# A helical minibinder against a Polyangium DUF2378 protein

A phenylalanine on a loop marks one side of this binding site on a DUF2378 family protein from Polyangium. A second phenylalanine and a tryptophan follow it in the chain, while the rest of the site is mostly helical, with hydrophobic side chains set among polar and basic ones. The binder has 63 residues and three helices.

Target sequence: MVTGVRVRVSCGHFVPGKGPRRAMDSKEMLDKRIALATSTDNMLGMVLDGALNHLGQAYGPAKVNAIRTQVMGDKTIRSFFWYPVSSLLKVARRLVDEPSLGLTCDEVMTGCGEHAFSSLLESPVGKMLARFGQGNPQALCANGPYAYTLAVSFGEREYTKTGERSADVVFTRDLFGPAFTVAVYRVAYKLVSNVDAIVTATVANDAGTDFIIHTRW

Starting binder sequence: MVTPELIELARLYAKQVVKMAKNNGMNPEDVVRDAMKQADKDDPKDREAYILKELMLKFIKEQ

Modelled complex:
Amino acid sequence: MVTGVRVRVSCGHFVPGKGPRRAMDSKEMLDKRIALATSTDNMLGMVLDGALNHLGQAYGPAKVNAIRTQVMGDKTIRSFFWYPVSSLLKVARRLVDEPSLGLTCDEVMTGCGEHAFSSLLESPVGKMLARFGQGNPQALCANGPYAYTLAVSFGEREYTKTGERSADVVFTRDLFGPAFTVAVYRVAYKLVSNVDAIVTATVANDAGTDFIIHTRW
Amino acid sequence: MVTPELIELARLYAKQVVKMAKNNGMNPEDVVRDAMKQADKDDPKDREAYILKELMLKFIKEQ
């Protein structure tokens, strides 16, 4: 009989809705995305700058500046230029290795997603995008794939309406990953549509490049 | 300053705004003008935003 196994395992980790939460992102997943990135995988400078400024404020500007300099040099980030997505991923990856900080990949990437698009959303470009989703969460989500192409050169996104107050977006070959992207959508729903949306992800592969963002409001 | 990078970005943005405006039954030039009117109030010295606006309007008209 397997009575001992059932008593232990069933109580802790087999009951739906219980057991340890799985992180949406990890060192291993981030390493795979860094390895997948090529010279054509870029992001707008204001996105990179928004994420790096957040990391500096959260974890120490001197430490983050030193890491950033090692990864990409000490050049000024220009808002309307393209920069390798791998630059951000490598900075985040090194921060996760800082023993004094005790950070998880999920934590670092979520924070980047919460802040990377803040400058864009406050910019004239962001005000144009807001016209397509202000007060209308369904339209915000429907136009998300177009909005992404204004800021990144990688990946594909496909919107599906799943209900009157819900929608999914399928991400393919997204190098930011699921933790970052959940944070981006949560912030966008709040800032553009003024709703506190419930945003979750279903991850489809080991690298975290393919996932479904589930939203409801 | 007008740079090749800003010109290319304005072309991309004009293309995407036209698609989104069509999908939402909106006039793409009005979307750009209205957004930039608010941006001008917030930061009237942002020359890159002004140049981006003018280039986007030009490229939208060429669509």

All structures and binding effects here are model predictions, and experiments might show something different. Each variant is made from, and compared with, the best design so far, called the reference.

At the start, binder helix 1 runs from the target's aromatic F80, F81 and W82 past L150 to Y146 and F132. Helix 2 lies along target P124, K127, M128 and R131, and helix 3 reaches target F80 and M128.

## The loop beside target K127

The predicted outcome of Q38→D is a large gain in binding. Binder Q38, in the loop after helix 2, rests against target K127, whereas the shorter aspartate has no lasting contact in this variant. Binder V17 gains contact with target M128, but binder M26 leaves target R131, and target K127 loses both its packing with binder A35 and its salt bridge to binder D42. A negative charge may suit this basic neighborhood, though the contacts do not explain the gain. The variant becomes the reference.

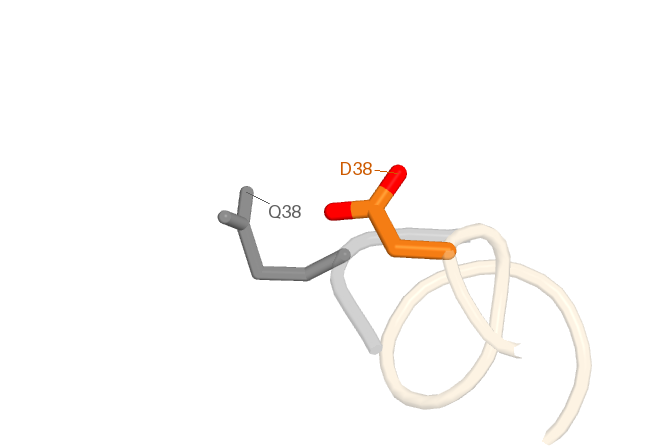
Q38→D with the old binder laid onto the new pose, the old side chain gray and the new one orange; target residues, blue in close-ups, are here too distant to be drawn. Only one of the repeated predictions is pictured each time, with dashes for its possible hydrogen bonds; a bond that most other predictions lack is treated as absent in the text.

## Helix 1 along target L150 and F132

The L12→A variant is expected to lose affinity for the target. Binder L12 only grazes target W82, T149 and L150, and alanine keeps just a faint touch on L150. So little contact is lost that the cause is uncertain, although leucine may shield the edge of the interface or support the binder's own fold. L12 stays.

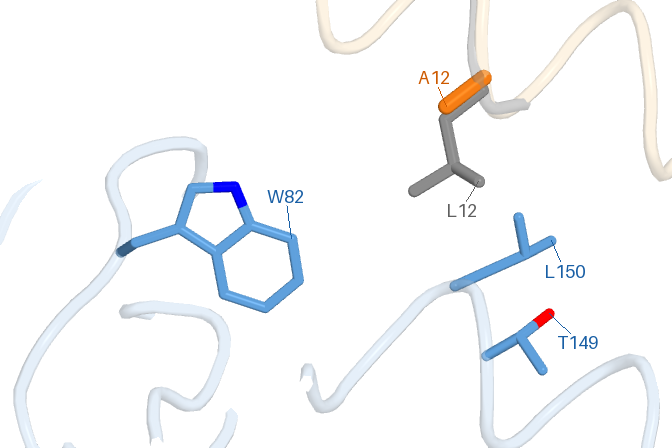
L12→A beside target W82, T149 and L150.

Predicted affinity for the variant combining Y13→L and N24→L goes down sharply. Binder Y13 lies against target V125 and L150 and hydrogen-bonds to the L150 backbone. Leucine keeps that packing and adds target M128, but cannot form the bond. Likewise, binder L24 still meets target F132 but gives up the asparagine's hydrogen bond to target N143. Binder V17 gains target F132, while binder L9 and A49 lose target W82 and F80, respectively. Either change could be responsible, and neither is kept.

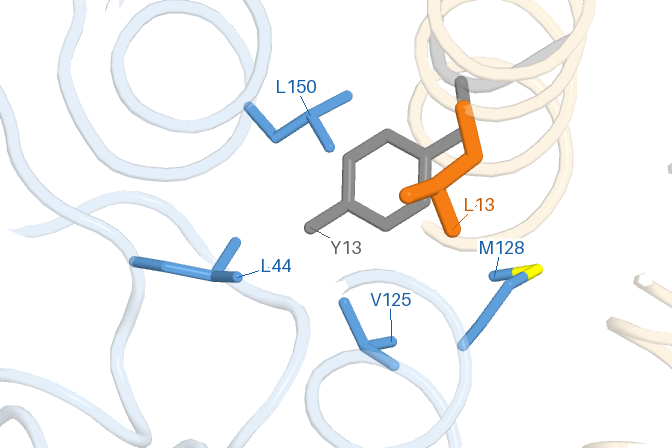
Y13→L among target L44, V125, M128 and L150.

Following L12→Y, the modelled complex shows greatly impaired binding. Where leucine made only glancing contacts, tyrosine presses on target T149 and hydrogen-bonds to its backbone. Binder V31 also gains target M128, and binder A35 gains target K127. These additions do not account for the loss, and they show that a new hydrogen bond need not improve a design. Leucine, preferred over both a smaller and a larger residue, remains.

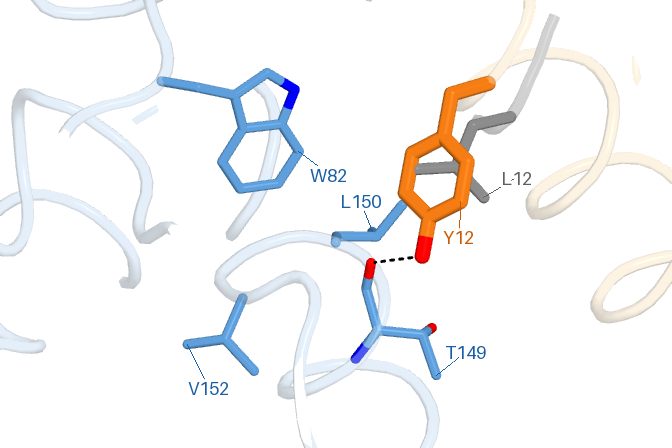
L12→Y beside target W82, T149, L150 and V152.

For this binder, Y13→I together with V31→M is predicted to hinder binding severely. Isoleucine still touches target V125 and L150 but lacks the backbone hydrogen bond. On helix 2, methionine keeps the valine's contact with target F132 and loses that with R131. Binder Q16 gains packing against target T149, and binder L9 again parts from target W82. The effects of the two changes cannot be separated, and the reference stands.

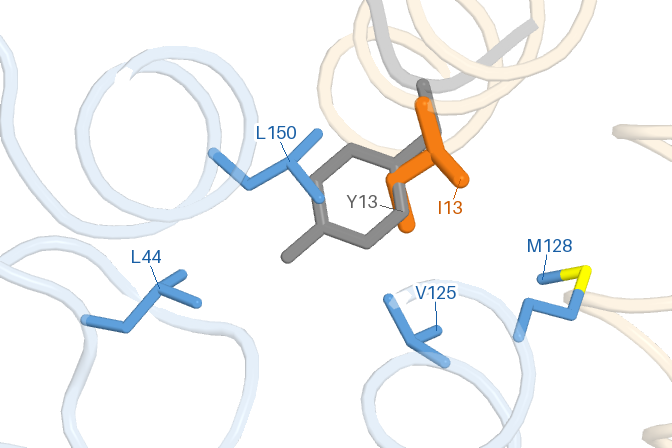
Y13→I among target L44, V125, M128 and L150.

When Y13→L is assessed alone, the variant is computed to bind far less strongly than the reference. Packing against target V125 and L150 survives, but the hydrogen bond to the L150 backbone disappears, as does the contact between binder L9 and target W82. This change is therefore enough for a large loss without N24→L. Hydrophobic character alone seems insufficient here, and the tyrosine's ring, its hydroxyl or both probably matter. Y13 is retained.

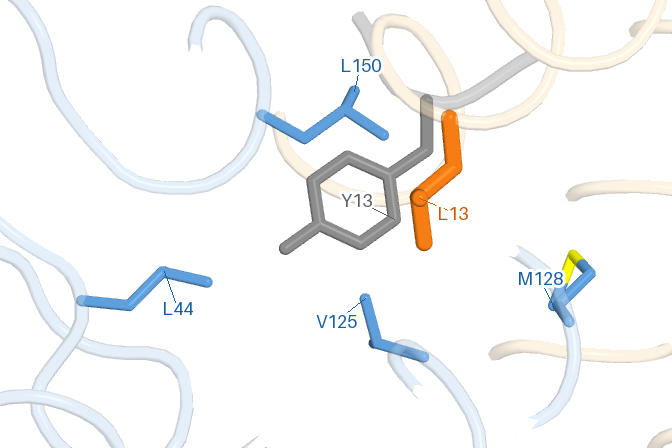
Y13→L as a single change, with target L44, V125, M128 and L150.

The computed outcome of M20→Q is a loss of binding. Like the methionine, glutamine lies against target F132 and Y146, and it adds a hydrogen bond to target N143. However, binder N24 loses its own bond to that residue. Binder V17 and K19 also lose target M128 and Y146, while binder Q16 and A35 gain packing with target T149 and K127. Plausibly, an amide is costly to bury among aromatic rings, and exchanging one hydrogen bond for another does not repay it. M20 stays.

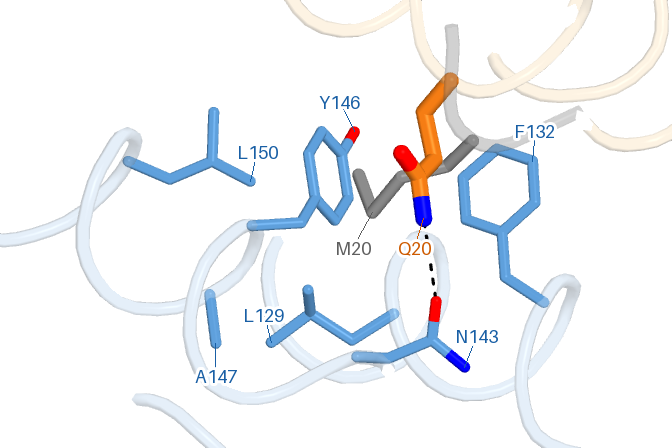
M20→Q amid target L129, F132, N143, Y146, A147 and L150.

## Helices 2 and 3 against target P124 and M128

The A35→V variant is predicted to lose much of its affinity. Binder A35, on helix 2, sits against target M128. Valine touches K127 as well, and binder M26 regains target R131. Despite the added contact, the branched side chain may hold the helix too far from the target, and valine also favors a helix less than alanine does. The change is dropped.

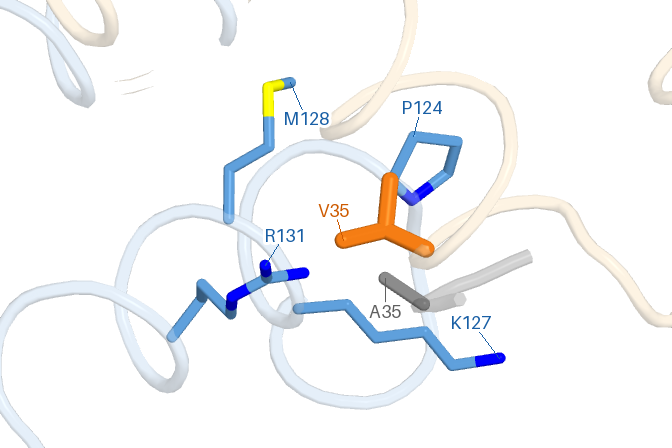
A35→V facing target P124, K127, M128 and R131.

Predicted affinity for the A49→M variant falls steeply. In the reference, binder A49 on helix 3 meets target F80. Methionine keeps this contact and extends to target P124, while binder V31 gains target M128. The contacts offer no clear cause, though a long side chain may crowd a space suited to a methyl group. A49 is kept.

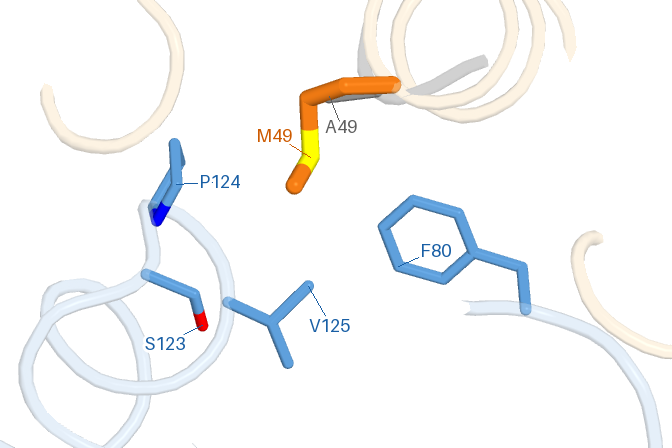
A49→M near target F80, S123, P124 and V125.

Following A35→G, the modelled complex shows improved binding. Glycine gives up the alanine's packing against target M128 and only brushes P124, K127, M128 and R131. Glycine usually costs helix stability, so the result suggests that room matters more at this spot, perhaps letting helix 2 settle more comfortably against the target. This variant, carrying D38 and G35, becomes the reference.

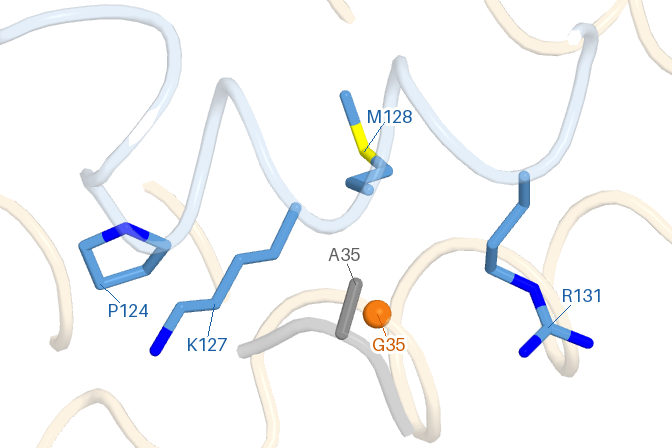
A35→G facing target P124, K127, M128 and R131.

For this binder, G35→W is expected to hinder binding greatly. Glycine lies lightly against the target helix, but the tryptophan variant cannot be placed reliably on the target, so its contacts are unknown. A lack of room for the large ring would agree with the results for valine and alanine. G35 remains.

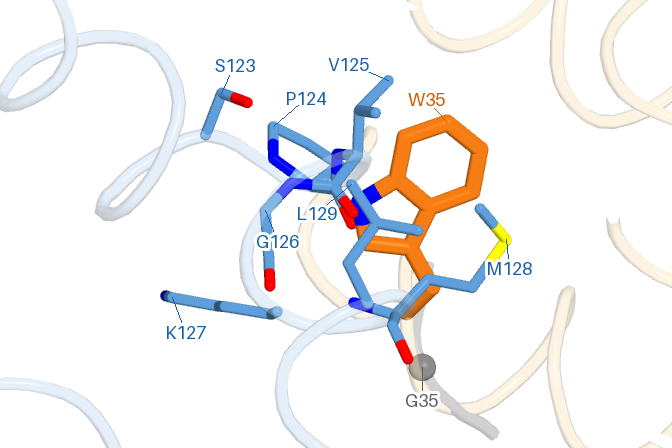
G35→W with the variant laid onto the earlier design's pose, showing target S123 through L129.

Assessed for binding, the variant with T3→M and G35→Y is predicted to hold the target far less strongly than the reference. Near the binder's N terminus, methionine packs against target F81, which threonine hardly reaches. Tyrosine replaces the glycine's faint contacts with packing against target M128 and R131 and a hydrogen bond to R131, but binder D34 loses its salt bridge to that arginine. Bulk at position 35 is the likelier cause, although T3→M is not tested alone. Neither change is carried forward.

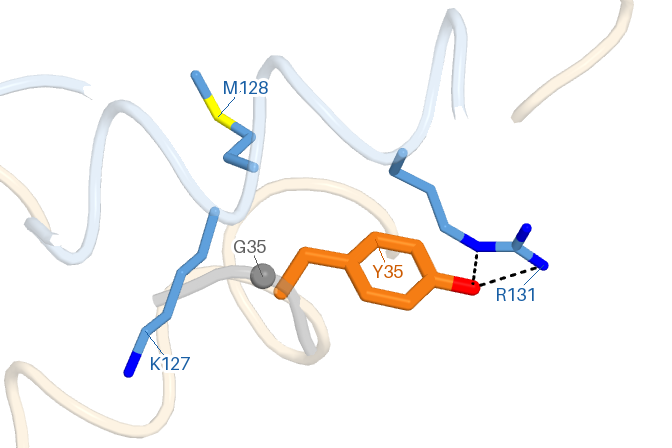
G35→Y beside target K127, M128 and R131.

## The flanks, from target Y146 to the F80 loop

The predicted outcome of K19→I with D46→L is a gain in binding. In the current reference, neither charged residue holds a steady contact with the target. Isoleucine on helix 1 now packs against target Y146, and leucine in the loop before helix 3 meets target P124. Binder Q16 gains a hydrogen bond to the backbone of target Y146, while binder N23 loses its bond to that residue. Both new side chains plausibly help by covering nonpolar surface, but their shares are unknown. The pair joins the reference.

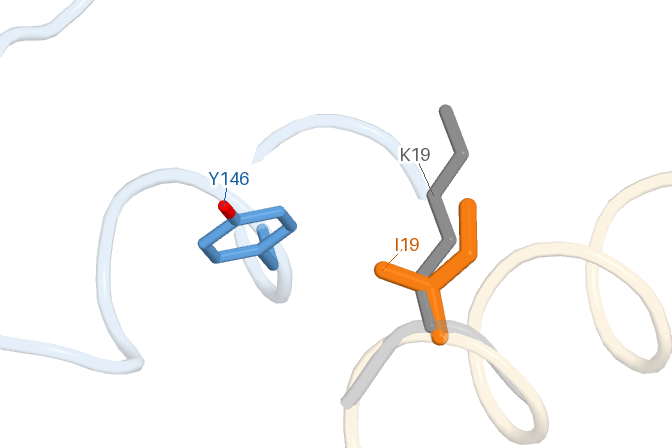
K19→I beside target Y146.

The variant with L9→R and Y13→F is expected to keep roughly the affinity of the reference. Arginine preserves the leucine's packing against target L44, F80 and W82, presumably through its aliphatic stem, and hydrogen-bonds to the F80 backbone. Phenylalanine keeps target V125 and L150 and adds L44, but loses the bond to the L150 backbone. Binder E5 gains a hydrogen bond to the backbone of target W82. The ring may be what matters most at position 13, or the new bonds may offset the missing hydroxyl. The reference is unchanged.

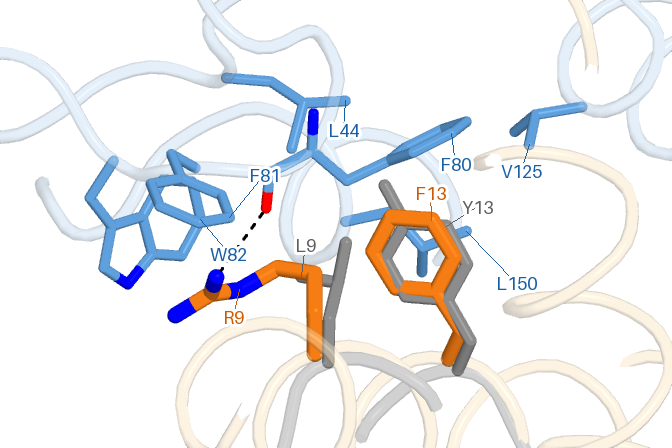
L9→R and Y13→F with target L44, F80, F81, W82, V125 and L150.

Predicted affinity for the E48→V variant stays about the same. Binder E48, on helix 3, forms a salt bridge with target R78 and leans on F80. Valine keeps only the F80 contact, and binder L6 loses its own contact with that ring. The salt bridge apparently adds little net benefit, as is common where water competes for the charges. E48 stays.

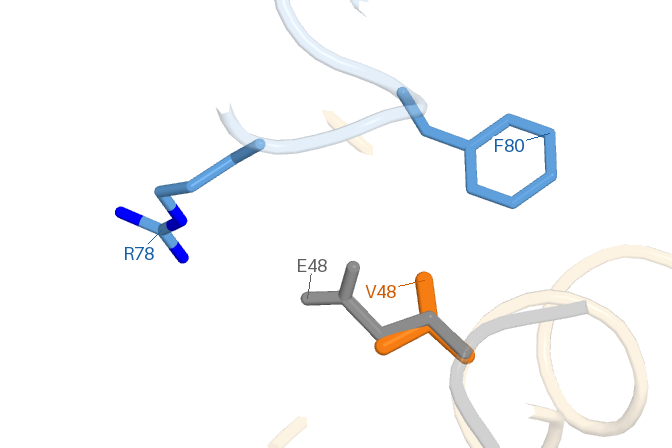
E48→V beside target R78 and F80.

## The whole interface

The best design of the series carries Q38→D, A35→G, K19→I and D46→L. It ranks far above the start in predicted binding, and its interface is modelled with confidence. In this complex, binder D38 does form a salt bridge with target K127.

Final binder sequence: MVTPELIELARLYAKQVVIMAKNNGMNPEDVVRDGMKDADKDDPKLREAYILKELMLKFIKEQ

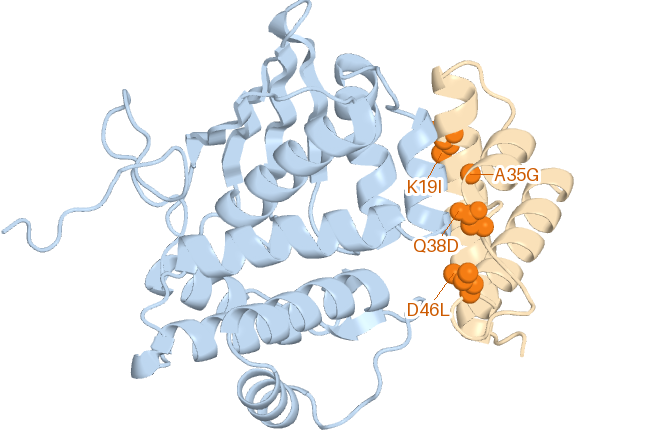
The whole final complex, with the target pale blue, the binder pale orange and the side chains that differ from the start as orange spheres.

The predictions favor a binder whose first helix lays hydrophobic side chains from target W82 across L150 to F132. Binder position 13 calls for an aromatic ring, with tyrosine also bonding to the target backbone and phenylalanine tolerated at least alongside R9. Methionine is preferred to glutamine at position 20, and leucine to alanine or tyrosine at position 12. Binder Q16 and N24 supply hydrogen bonds beside this packing.

Elsewhere on the binder, the predictions favor glycine at 35, alanine at 49, aspartate at 38 near the target's basic residues, and the nonpolar pair I19 and L46 against target Y146 and P124. Position 48 accepts either glutamate or valine. They disfavor leucine or isoleucine at 13 and added bulk at 12, 35 or 49, even when the larger side chain makes new contacts.